# An antibody Fv against a DUF1905 protein

A glutamate on an exposed strand offers a binder both a charged side chain and backbone for hydrogen bonding. It belongs to our target, a DUF1905 domain-containing protein from Alphaproteobacteria.

Target sequence: MTDLTLEFTAVLWASAGPGAWYFLTLPADSAAQIRFFRQRHPGFGTLRVTATLGGSRWATSLFPDKASGSFFLPVKADVRRREGLHPGIEATVSLTLSL

Starting Fv: VH: QVQLVQSGAEVKKPGSSVKVSCKASGYTFSNYSIHWVRQAPGQGLEWIGYIIIILGSAEYNQKFKDKATITADESTNTAYMELSSLRSEDTAVYYCARYLVNRSYWGQGTLVTVSS VL: DIQMTQSPSTLSASVGDRVTITCSASSSVDTVHWYQQKPGKAPKLLIYTTSKLASGVPARFSGSGSGTEFTLTISSLQPDDFATYYCHQYYNNQYTFGQGTKVEVK

Computed backbone of the complex, before any changes:
């Protein structure tokens, strides 16, 4: 079983409109690690991750962004409320991707 | 290590504009955001808005939506806040800041004085 | 928009006193944050997420509350604690500060 573990800090942002999604954009170096990991494991189809942010830990999937070559990490409402996250605030996250 | 260094004090006439700069160092500027906050003499803090650098998008306090323009130049690691149509009520110290969950970093402040 | 009203606006106290500052929101908010500011200096984060101490903040500071009512408490005031204190919150794309509470020497 091969895991990729990485840590990054990013700013929370909200998509436009009602029912907004809330994301952290992975920094370029973190995105590059994920792209390299996917390249070495061509059967790896999902971008499922376990995220840890402050005292919160949850499973989710990364959203690839073709324009930047990066990924968006969605942050659900109960995590944002527990951790005091709002758009414009920076948070540090640990991600684990498993084959 | 993390530093936010702002441009110097400005004296302006009513009706003019001002552009305050905030130069960042000690971190990767493009990955984060910059908030702007002002404080009139003897008054409290007032949030103006922020820019998320990687997105190039700014959000504003509704009070400042038609008055302030927040921008950034990634090549110089510098954020800017421009105020237009200055009035005497805009006399204040203007701060730039980074907000983290459990910490904040602030510039030294820039006094903008608007007087005829 | 949510208005944040602090009470009192000014508070006179002596070293060793227990100090309590209240922040009232015009409608319910999830959390508030508390900042300390000394004359001529930028604000400094004290309490985040209502009750958690920011890095390097002494244990004599505490925060509590929920809904519309939040408090900052200094259990035993020290000379370094004479300052102005602000509550700060986020709701619906707006960050707002309370008007401030000045804690001054009696």
């Amino acid at each position: 079983m091969t895991d990729l573990t990485l840590e990054f800090t990013a700013v929370l942002w909200a998509s436009a409109g009602p029912g907004a999604w809330y994301f952290l954009t992975l920094p370029a170096d973190s995105a590059a690690q994920i792209r390299f990991f996917r390249q070495r494991h061509p059967g790896f189809g999902t971008l499922r991750v376990t995220a840890t942010l402050g005292g919160s830990r949850w499973a989710t999937s990364l959203f690839p962004d073709k324009a930047s070559g990066s990924f968006f990490l969605p942050v659900k409402a109960d995590v944002r409320r527990r951790e005091g996250l709002h758009p414009g605030i920076e948070a540090t996250v640990s991600l684990t991707l498993s084959l | 290590q993390v530093q936010l260094v702002q441009s110097g004090a400005e004296v302006k006439k009513p009706g003019s504009s001002v552009k305050v700069s905030c130069k960042a160092s000690g971190y990767t500027f493009s990955n984060y955001s910059i908030h702007w906050v002002r404080q009139a003499p003897g008054q409290g803090l007032e949030w103006i808005g922020y820019i998320i650098i990687i997105l190039g998008s700014a959000e504003y306090n509704q009070k400042f939506k038609d008055k302030a323009t927040i921008t950034a130049d990634e090549s110089t690691n510098t954020a800017y806040m421009e105020l237009s149509s200055l009035r005497s009520e805009d006399t204040a110290v203007y701060y730039c800041a980074r907000y983290l969950v459990n910490r904040s970093y602030w510039g030294q402040g820039t006094l903008v004085t608007v007087s005829s | 928009d949510i208005q944040m009203t602090q009470s009192p606006s000014t508070l006179s106290a002596s070293v060793g006193d227990r100090v309590t500052i209240t922040c009232s929101a015009s409608s319910s908010v999830d959390t508030v944050h508390w900042y300390q500011q000394k004359p001529g200096k930028a604000p400094k984060l004290l309490i985040y997420t209502t009750s958690k101490l920011a890095s390097g903040v002494p244990a004599r500071f505490s925060g509590s509350g929920s809904g519309t009512e939040f408090t900052l408490t200094i259990s035993s005031l020290q000379p370094d604690d004479f300052a102005t204190y602000y509550c700060h919150q986020y709701y619906n794309n707006q960050y707002t500060f309370g008007q401030g509470t000045k804690v001054e020497v009696k």

That glutamate is Glu90. Numbering runs sequentially along each chain; binder residues are marked VH or VL, and all others are the target's. Each variant is compared with the template, the best design so far. Every structure and effect here comes from a computer model of the interface, not from measurement.

## VH and the target's strands

Do VH asparagine 31 to valine and VH leucine 100 to asparagine together push affinity up or down?

Prediction: Down, a long way. In the template, VH Asn31 rests against Pro27, and VH Leu100 in CDR-H3 lies against Glu90. The variant has no reliable placement on the target. A shorter, polar side chain may cover Glu90 poorly, but either replacement could be responsible.

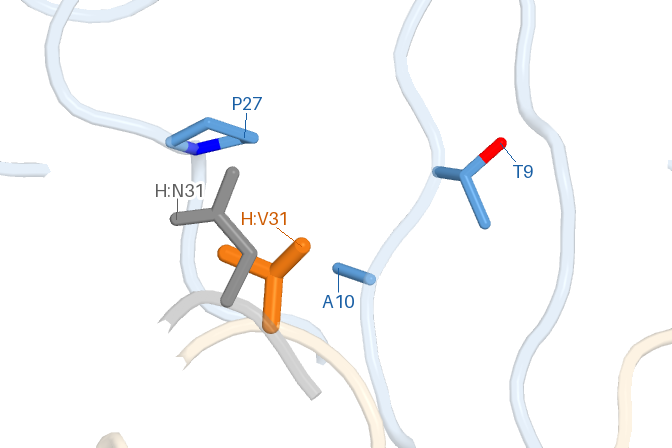
VH asparagine 31 to valine, overlaid on the template's pose near Thr9, Ala10 and Pro27, with the old side chain gray, the new one orange and target residues blue. These views use one predicted model apiece and draw its polar contacts as dashes; the description keeps to bonds found in a majority of the models.

Would VH serine 33 to threonine with VH leucine 100 to phenylalanine make a weaker binder?

Prediction: Yes, much weaker. VH Ser33 touches Val11 and hydrogen-bonds to the Gly88 backbone, while VH Leu100 meets Glu90. Both replacements add bulk, and the model no longer settles on a complex. Crowding is plausible at either position.

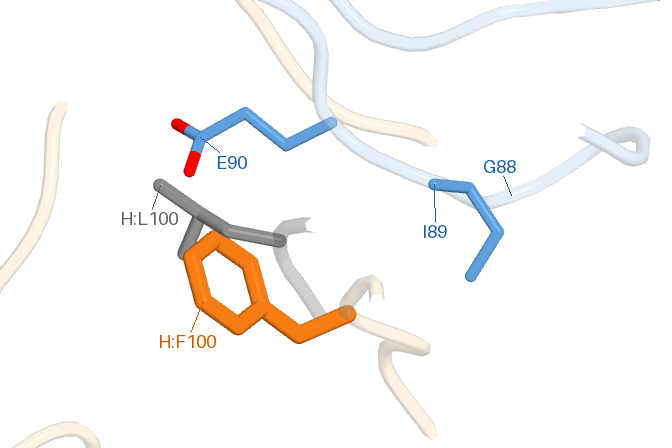
VH leucine 100 to phenylalanine, with Gly88, Ile89 and Glu90.

True or false: VH arginine 98 to asparagine favors binding.

Prediction: False; it strongly disfavors binding. VH Arg98 forms a salt bridge with Glu90, and neutral, shorter asparagine can supply neither the charge nor the reach. With this replacement alone the docking becomes uncertain, suggesting that the bridge anchors the interface.

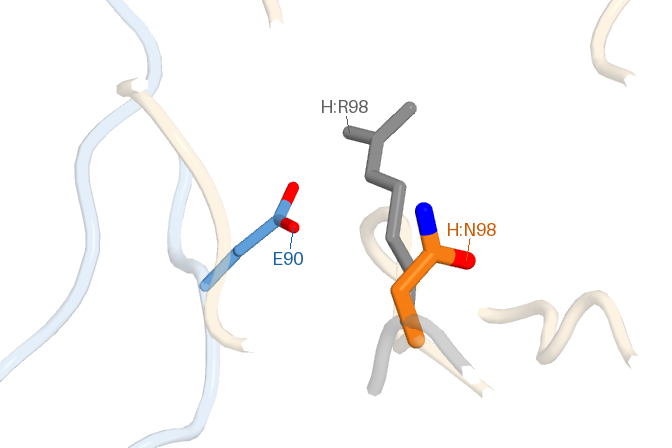
VH arginine 98 to asparagine, overlaid on the template's pose beside Glu90.

## The Pro87 loop and Arg81

True or false: VH tyrosine 50 to leucine with VL lysine 52 to threonine changes binding very little.

Prediction: False; binding deteriorates sharply. The VH Tyr50 ring lies over Pro87 and Gly88, whereas VL Lys52 only grazes Arg82 and Glu83. No dependable pose emerges. Aromatic rings pair well with proline, but the lost charge near Glu83 might also matter.

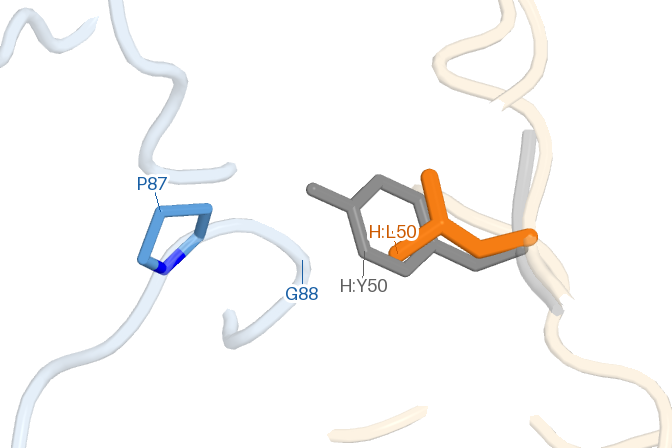
VH tyrosine 50 to leucine, overlaid on the template's pose beside Pro87 and Gly88.

Should we expect VL aspartate 30 to isoleucine to boost binding?

Prediction: No, expect a steep decline. VL Asp30 in CDR-L1 sits against Arg81, and with isoleucine the model cannot place the Fv with confidence. Although no salt bridge is modelled here, a negative side chain probably suits the arginine better than a hydrocarbon does.

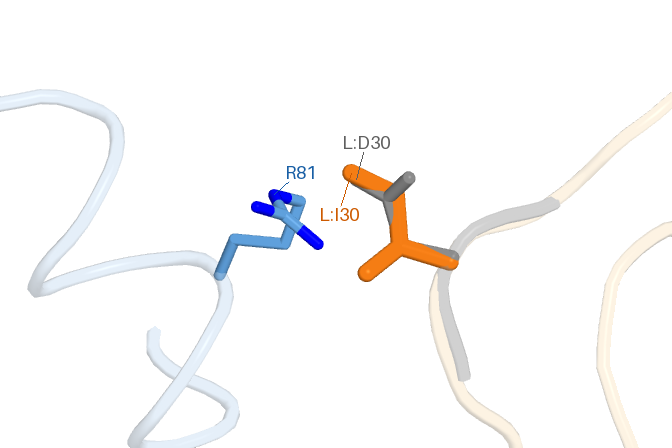
VL aspartate 30 to isoleucine, overlaid on the template's pose beside Arg81.

How would you rate VL tyrosine 95 to isoleucine?

Prediction: Very harmful, most likely. VL Tyr95 in CDR-L3 hydrogen-bonds to the Pro87 backbone and leans on Ile89. Isoleucine leaves the binding geometry unresolved. It removes both ring and hydroxyl, so this variant cannot tell us which matters.

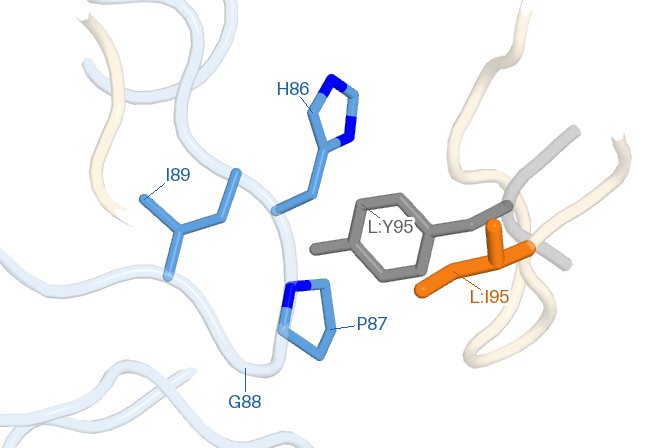
VL tyrosine 95 to isoleucine, with His86, Pro87, Gly88 and Ile89.

Which way does affinity move with VL aspartate 30 to glycine and VL lysine 52 to asparagine?

Prediction: Sharply down. Glycine leaves no side chain to meet Arg81, and asparagine removes the positive charge near Arg82 and Glu83. No convincing complex forms in the model. This fits a preference for VL Asp30, though the second replacement clouds the inference.

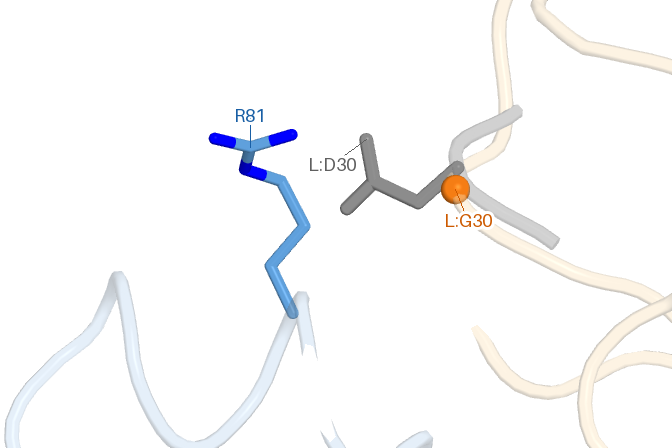
VL aspartate 30 to glycine, overlaid on the template's pose beside Arg81.

Is the binder weaker with VH isoleucine 54 to glutamine and VL tyrosine 95 to phenylalanine?

Prediction: Not weaker; much stronger, in fact. VH Gln54 only brushes Thr25, as the isoleucine did. VL Phe95 gives up the hydrogen bond to Pro87, keeps Ile89 and now meets His86. Elsewhere, VH Asn31 loses contact with Pro27, and VH Val101 with Ala91.

Set beside the isoleucine result at VL 95, this suggests that the ring matters and the hydroxyl is dispensable. Neither replacement is tested alone, so neither can claim the gain. Both enter the template.

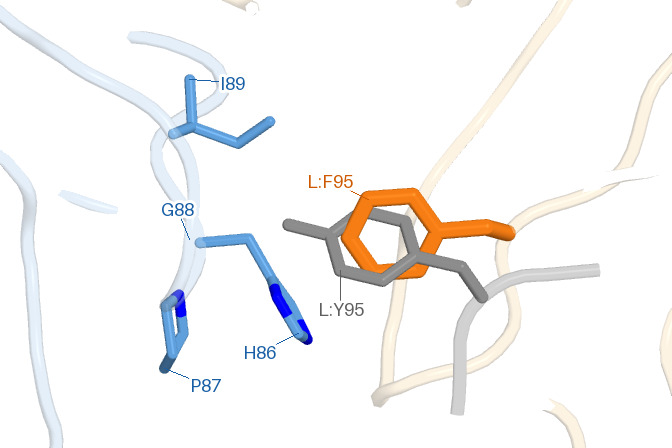
VL tyrosine 95 to phenylalanine, with His86, Pro87, Gly88 and Ile89.

## In and beside the target's helix

True or false: VH valine 101 to isoleucine favors binding.

Prediction: False; binding suffers badly. VH Val101 in CDR-H3 makes a backbone-to-backbone hydrogen bond with Glu90. Isoleucine keeps it and adds packing against Glu83, Leu85 and Ala91. These contacts do not explain the loss, though the extra carbon may strain a snug fit. Touching more of the target need not mean fitting it better.

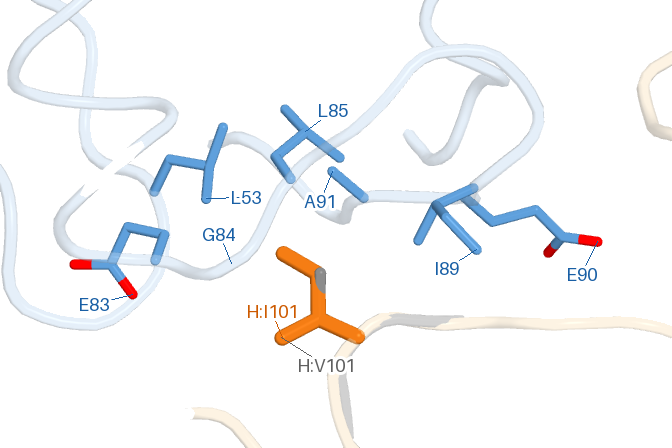
VH valine 101 to isoleucine, with Leu53, Glu83, Gly84, Leu85, Ile89, Glu90 and Ala91.

True or false: VL threonine 31 to valine makes little difference to binding.

Prediction: False; binding improves. VL Thr31 in CDR-L1 skims Arg81 and Gly84; valine does the same and also reaches Arg82. Exchanging a hydroxyl for a methyl preserves the shape and may suit the hydrocarbon stems of the arginines, but such light contacts explain little. VL Val31 joins the template.

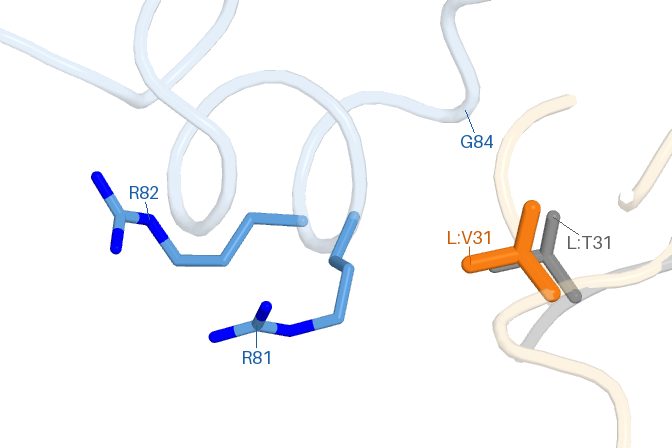
VL threonine 31 to valine, with Arg81, Arg82 and Gly84.

## Trp13 and the Pro87 loop

Should VH leucine 55 to isoleucine with VH serine 57 to lysine boost binding?

Prediction: No, expect a large decline. In CDR-H2, VH Ile55 packs against Trp13 as leucine did. VH Ser57 has no consistent partner, whereas lysine hydrogen-bonds to the Ala14 backbone. VH Tyr32 and VH Ser33 also pick up Val11, and VH Gln54 settles against Thr25. Nothing in these contacts accounts for the decline, and the two replacements cannot be separated.

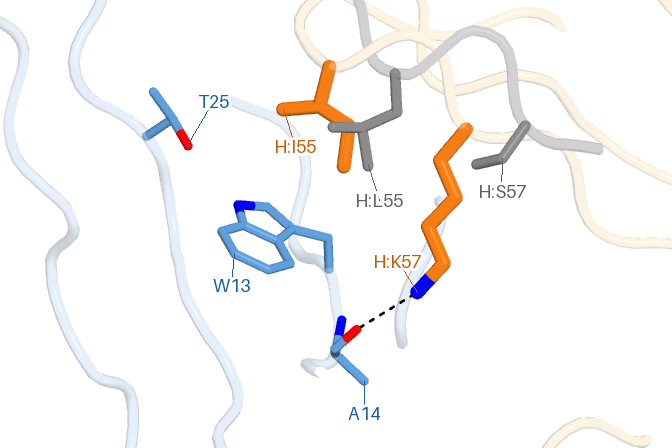
VH leucine 55 to isoleucine and VH serine 57 to lysine, with Trp13, Ala14 and Thr25.

What is your verdict on VH tyrosine 50 to histidine?

Prediction: Most likely very harmful. In the current template, VH Tyr50 covers Pro87 and Gly88 and also hydrogen-bonds to the Pro87 backbone. With histidine, the pose becomes doubtful. Like leucine earlier, it lacks tyrosine's broad ring and far-reaching hydroxyl, either of which may be needed.

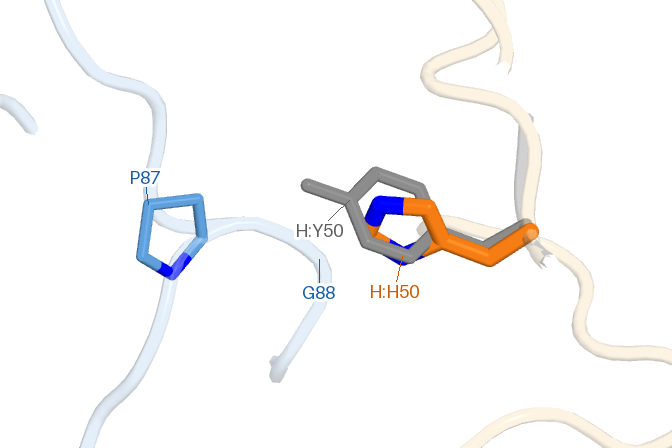
VH tyrosine 50 to histidine, overlaid on the template's pose beside Pro87 and Gly88.

## Glu83, Gly88 and the neighboring strand

Does VL threonine 49 to isoleucine raise or lower affinity?

Prediction: It lowers it greatly. VL Thr49 in CDR-L2 nestles against Glu83, and the variant finds no trustworthy orientation. A larger, wholly nonpolar side chain may crowd the glutamate or shield its charge from water.

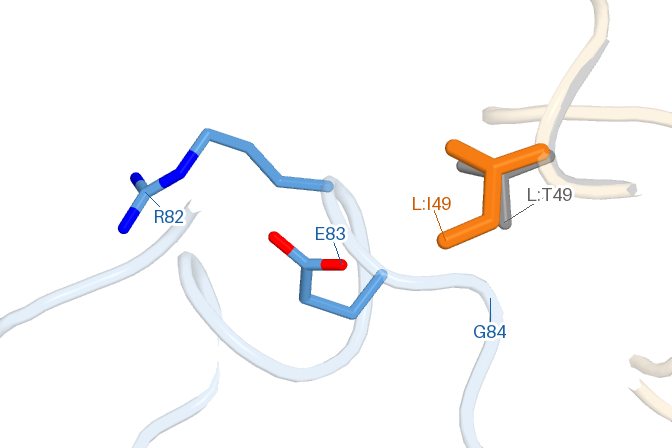
VL threonine 49 to isoleucine, overlaid on the template's pose near Arg82, Glu83 and Gly84.

Do VH histidine 35 to asparagine and VL valine 31 to glutamine weaken the binder?

Prediction: Yes, considerably. VH His35 presses against Gly88 and hydrogen-bonds to its backbone, while VL Val31 lightly touches Arg81, Arg82 and Gly84. The variant cannot be positioned reliably. Asparagine may fall short of Gly88, or glutamine may be too long beside the helix.

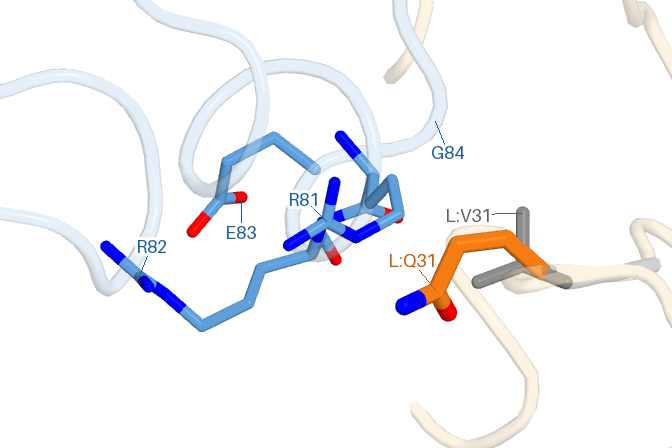
VL valine 31 to glutamine, overlaid on the template's pose near Arg81, Arg82, Glu83 and Gly84.

True or false: VH tyrosine 32 to proline with VH leucine 55 to phenylalanine favors binding.

Prediction: False; the pair heavily disfavors it. VH Tyr32 spans Thr9, Ala10 and Glu90, and VH Leu55 lies on Trp13. The model loses confidence in the complex. Proline removes a broad ring and constrains CDR-H1, while phenylalanine may crowd the tryptophan; either could suffice.

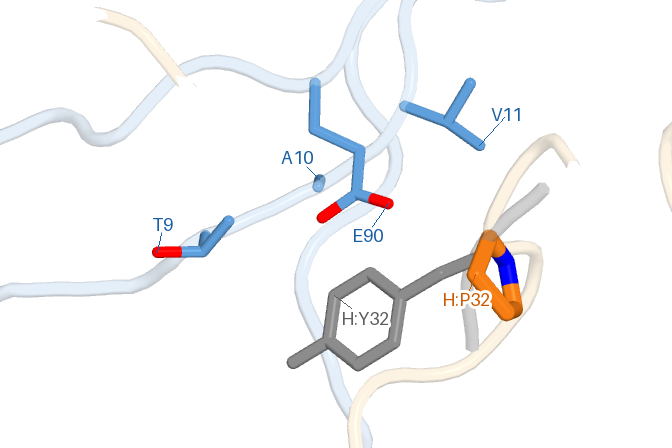
VH tyrosine 32 to proline, overlaid on the template's pose near Thr9, Ala10, Val11 and Glu90.

## The whole interface

The best design carries VH Gln54, VL Val31 and VL Phe95. Its interface is modelled with confidence, and it is predicted to bind far better than the start.

Final Fv: VH: QVQLVQSGAEVKKPGSSVKVSCKASGYTFSNYSIHWVRQAPGQGLEWIGYIIIQLGSAEYNQKFKDKATITADESTNTAYMELSSLRSEDTAVYYCARYLVNRSYWGQGTLVTVSS VL: DIQMTQSPSTLSASVGDRVTITCSASSSVDVVHWYQQKPGKAPKLLIYTTSKLASGVPARFSGSGSGTEFTLTISSLQPDDFATYYCHQYYNNQFTFGQGTKVEVK

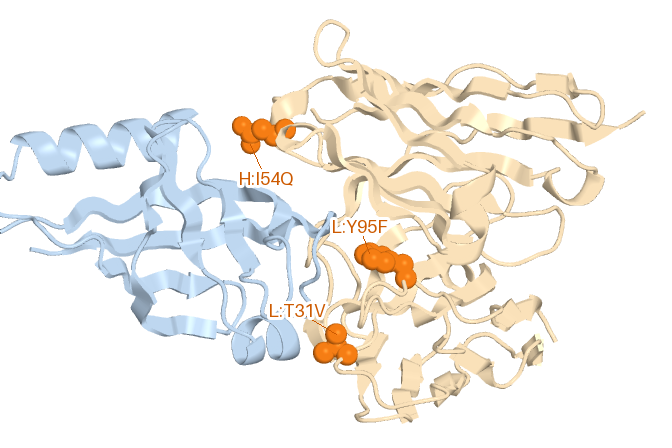
The final complex, with the target pale blue, the binder pale orange and side chains that differ from the start as orange spheres.

What does this target want? At Glu90, the predictions favor a long, positive partner, VH Arg98, flanked by VH Tyr32 and VH Leu100, with backbone hydrogen bonds from VH Tyr99 and VH Val101. The backbone of Pro87 and Gly88 takes hydrogen bonds from VH Tyr50, VH Ser33 and VH His35. His86 and Ile89 suit aromatic rings, supplied by VL Tyr90 and VL Phe95, while Trp13 meets the aliphatic VH Ile52 and VH Leu55.

Along the helix, the model favors aspartate at VL 30 beside Arg81, compact valine at VL 31 and small, polar threonine at VL 49 beside Glu83, which also forms a salt bridge with VL Lys52 in the final design.

The predictions argue against removing the charges at VH 98 and VL 30, shrinking the aromatics at VH 50 and VL 95, or enlarging VH 101 and VL 49 to isoleucine, even where that adds contacts.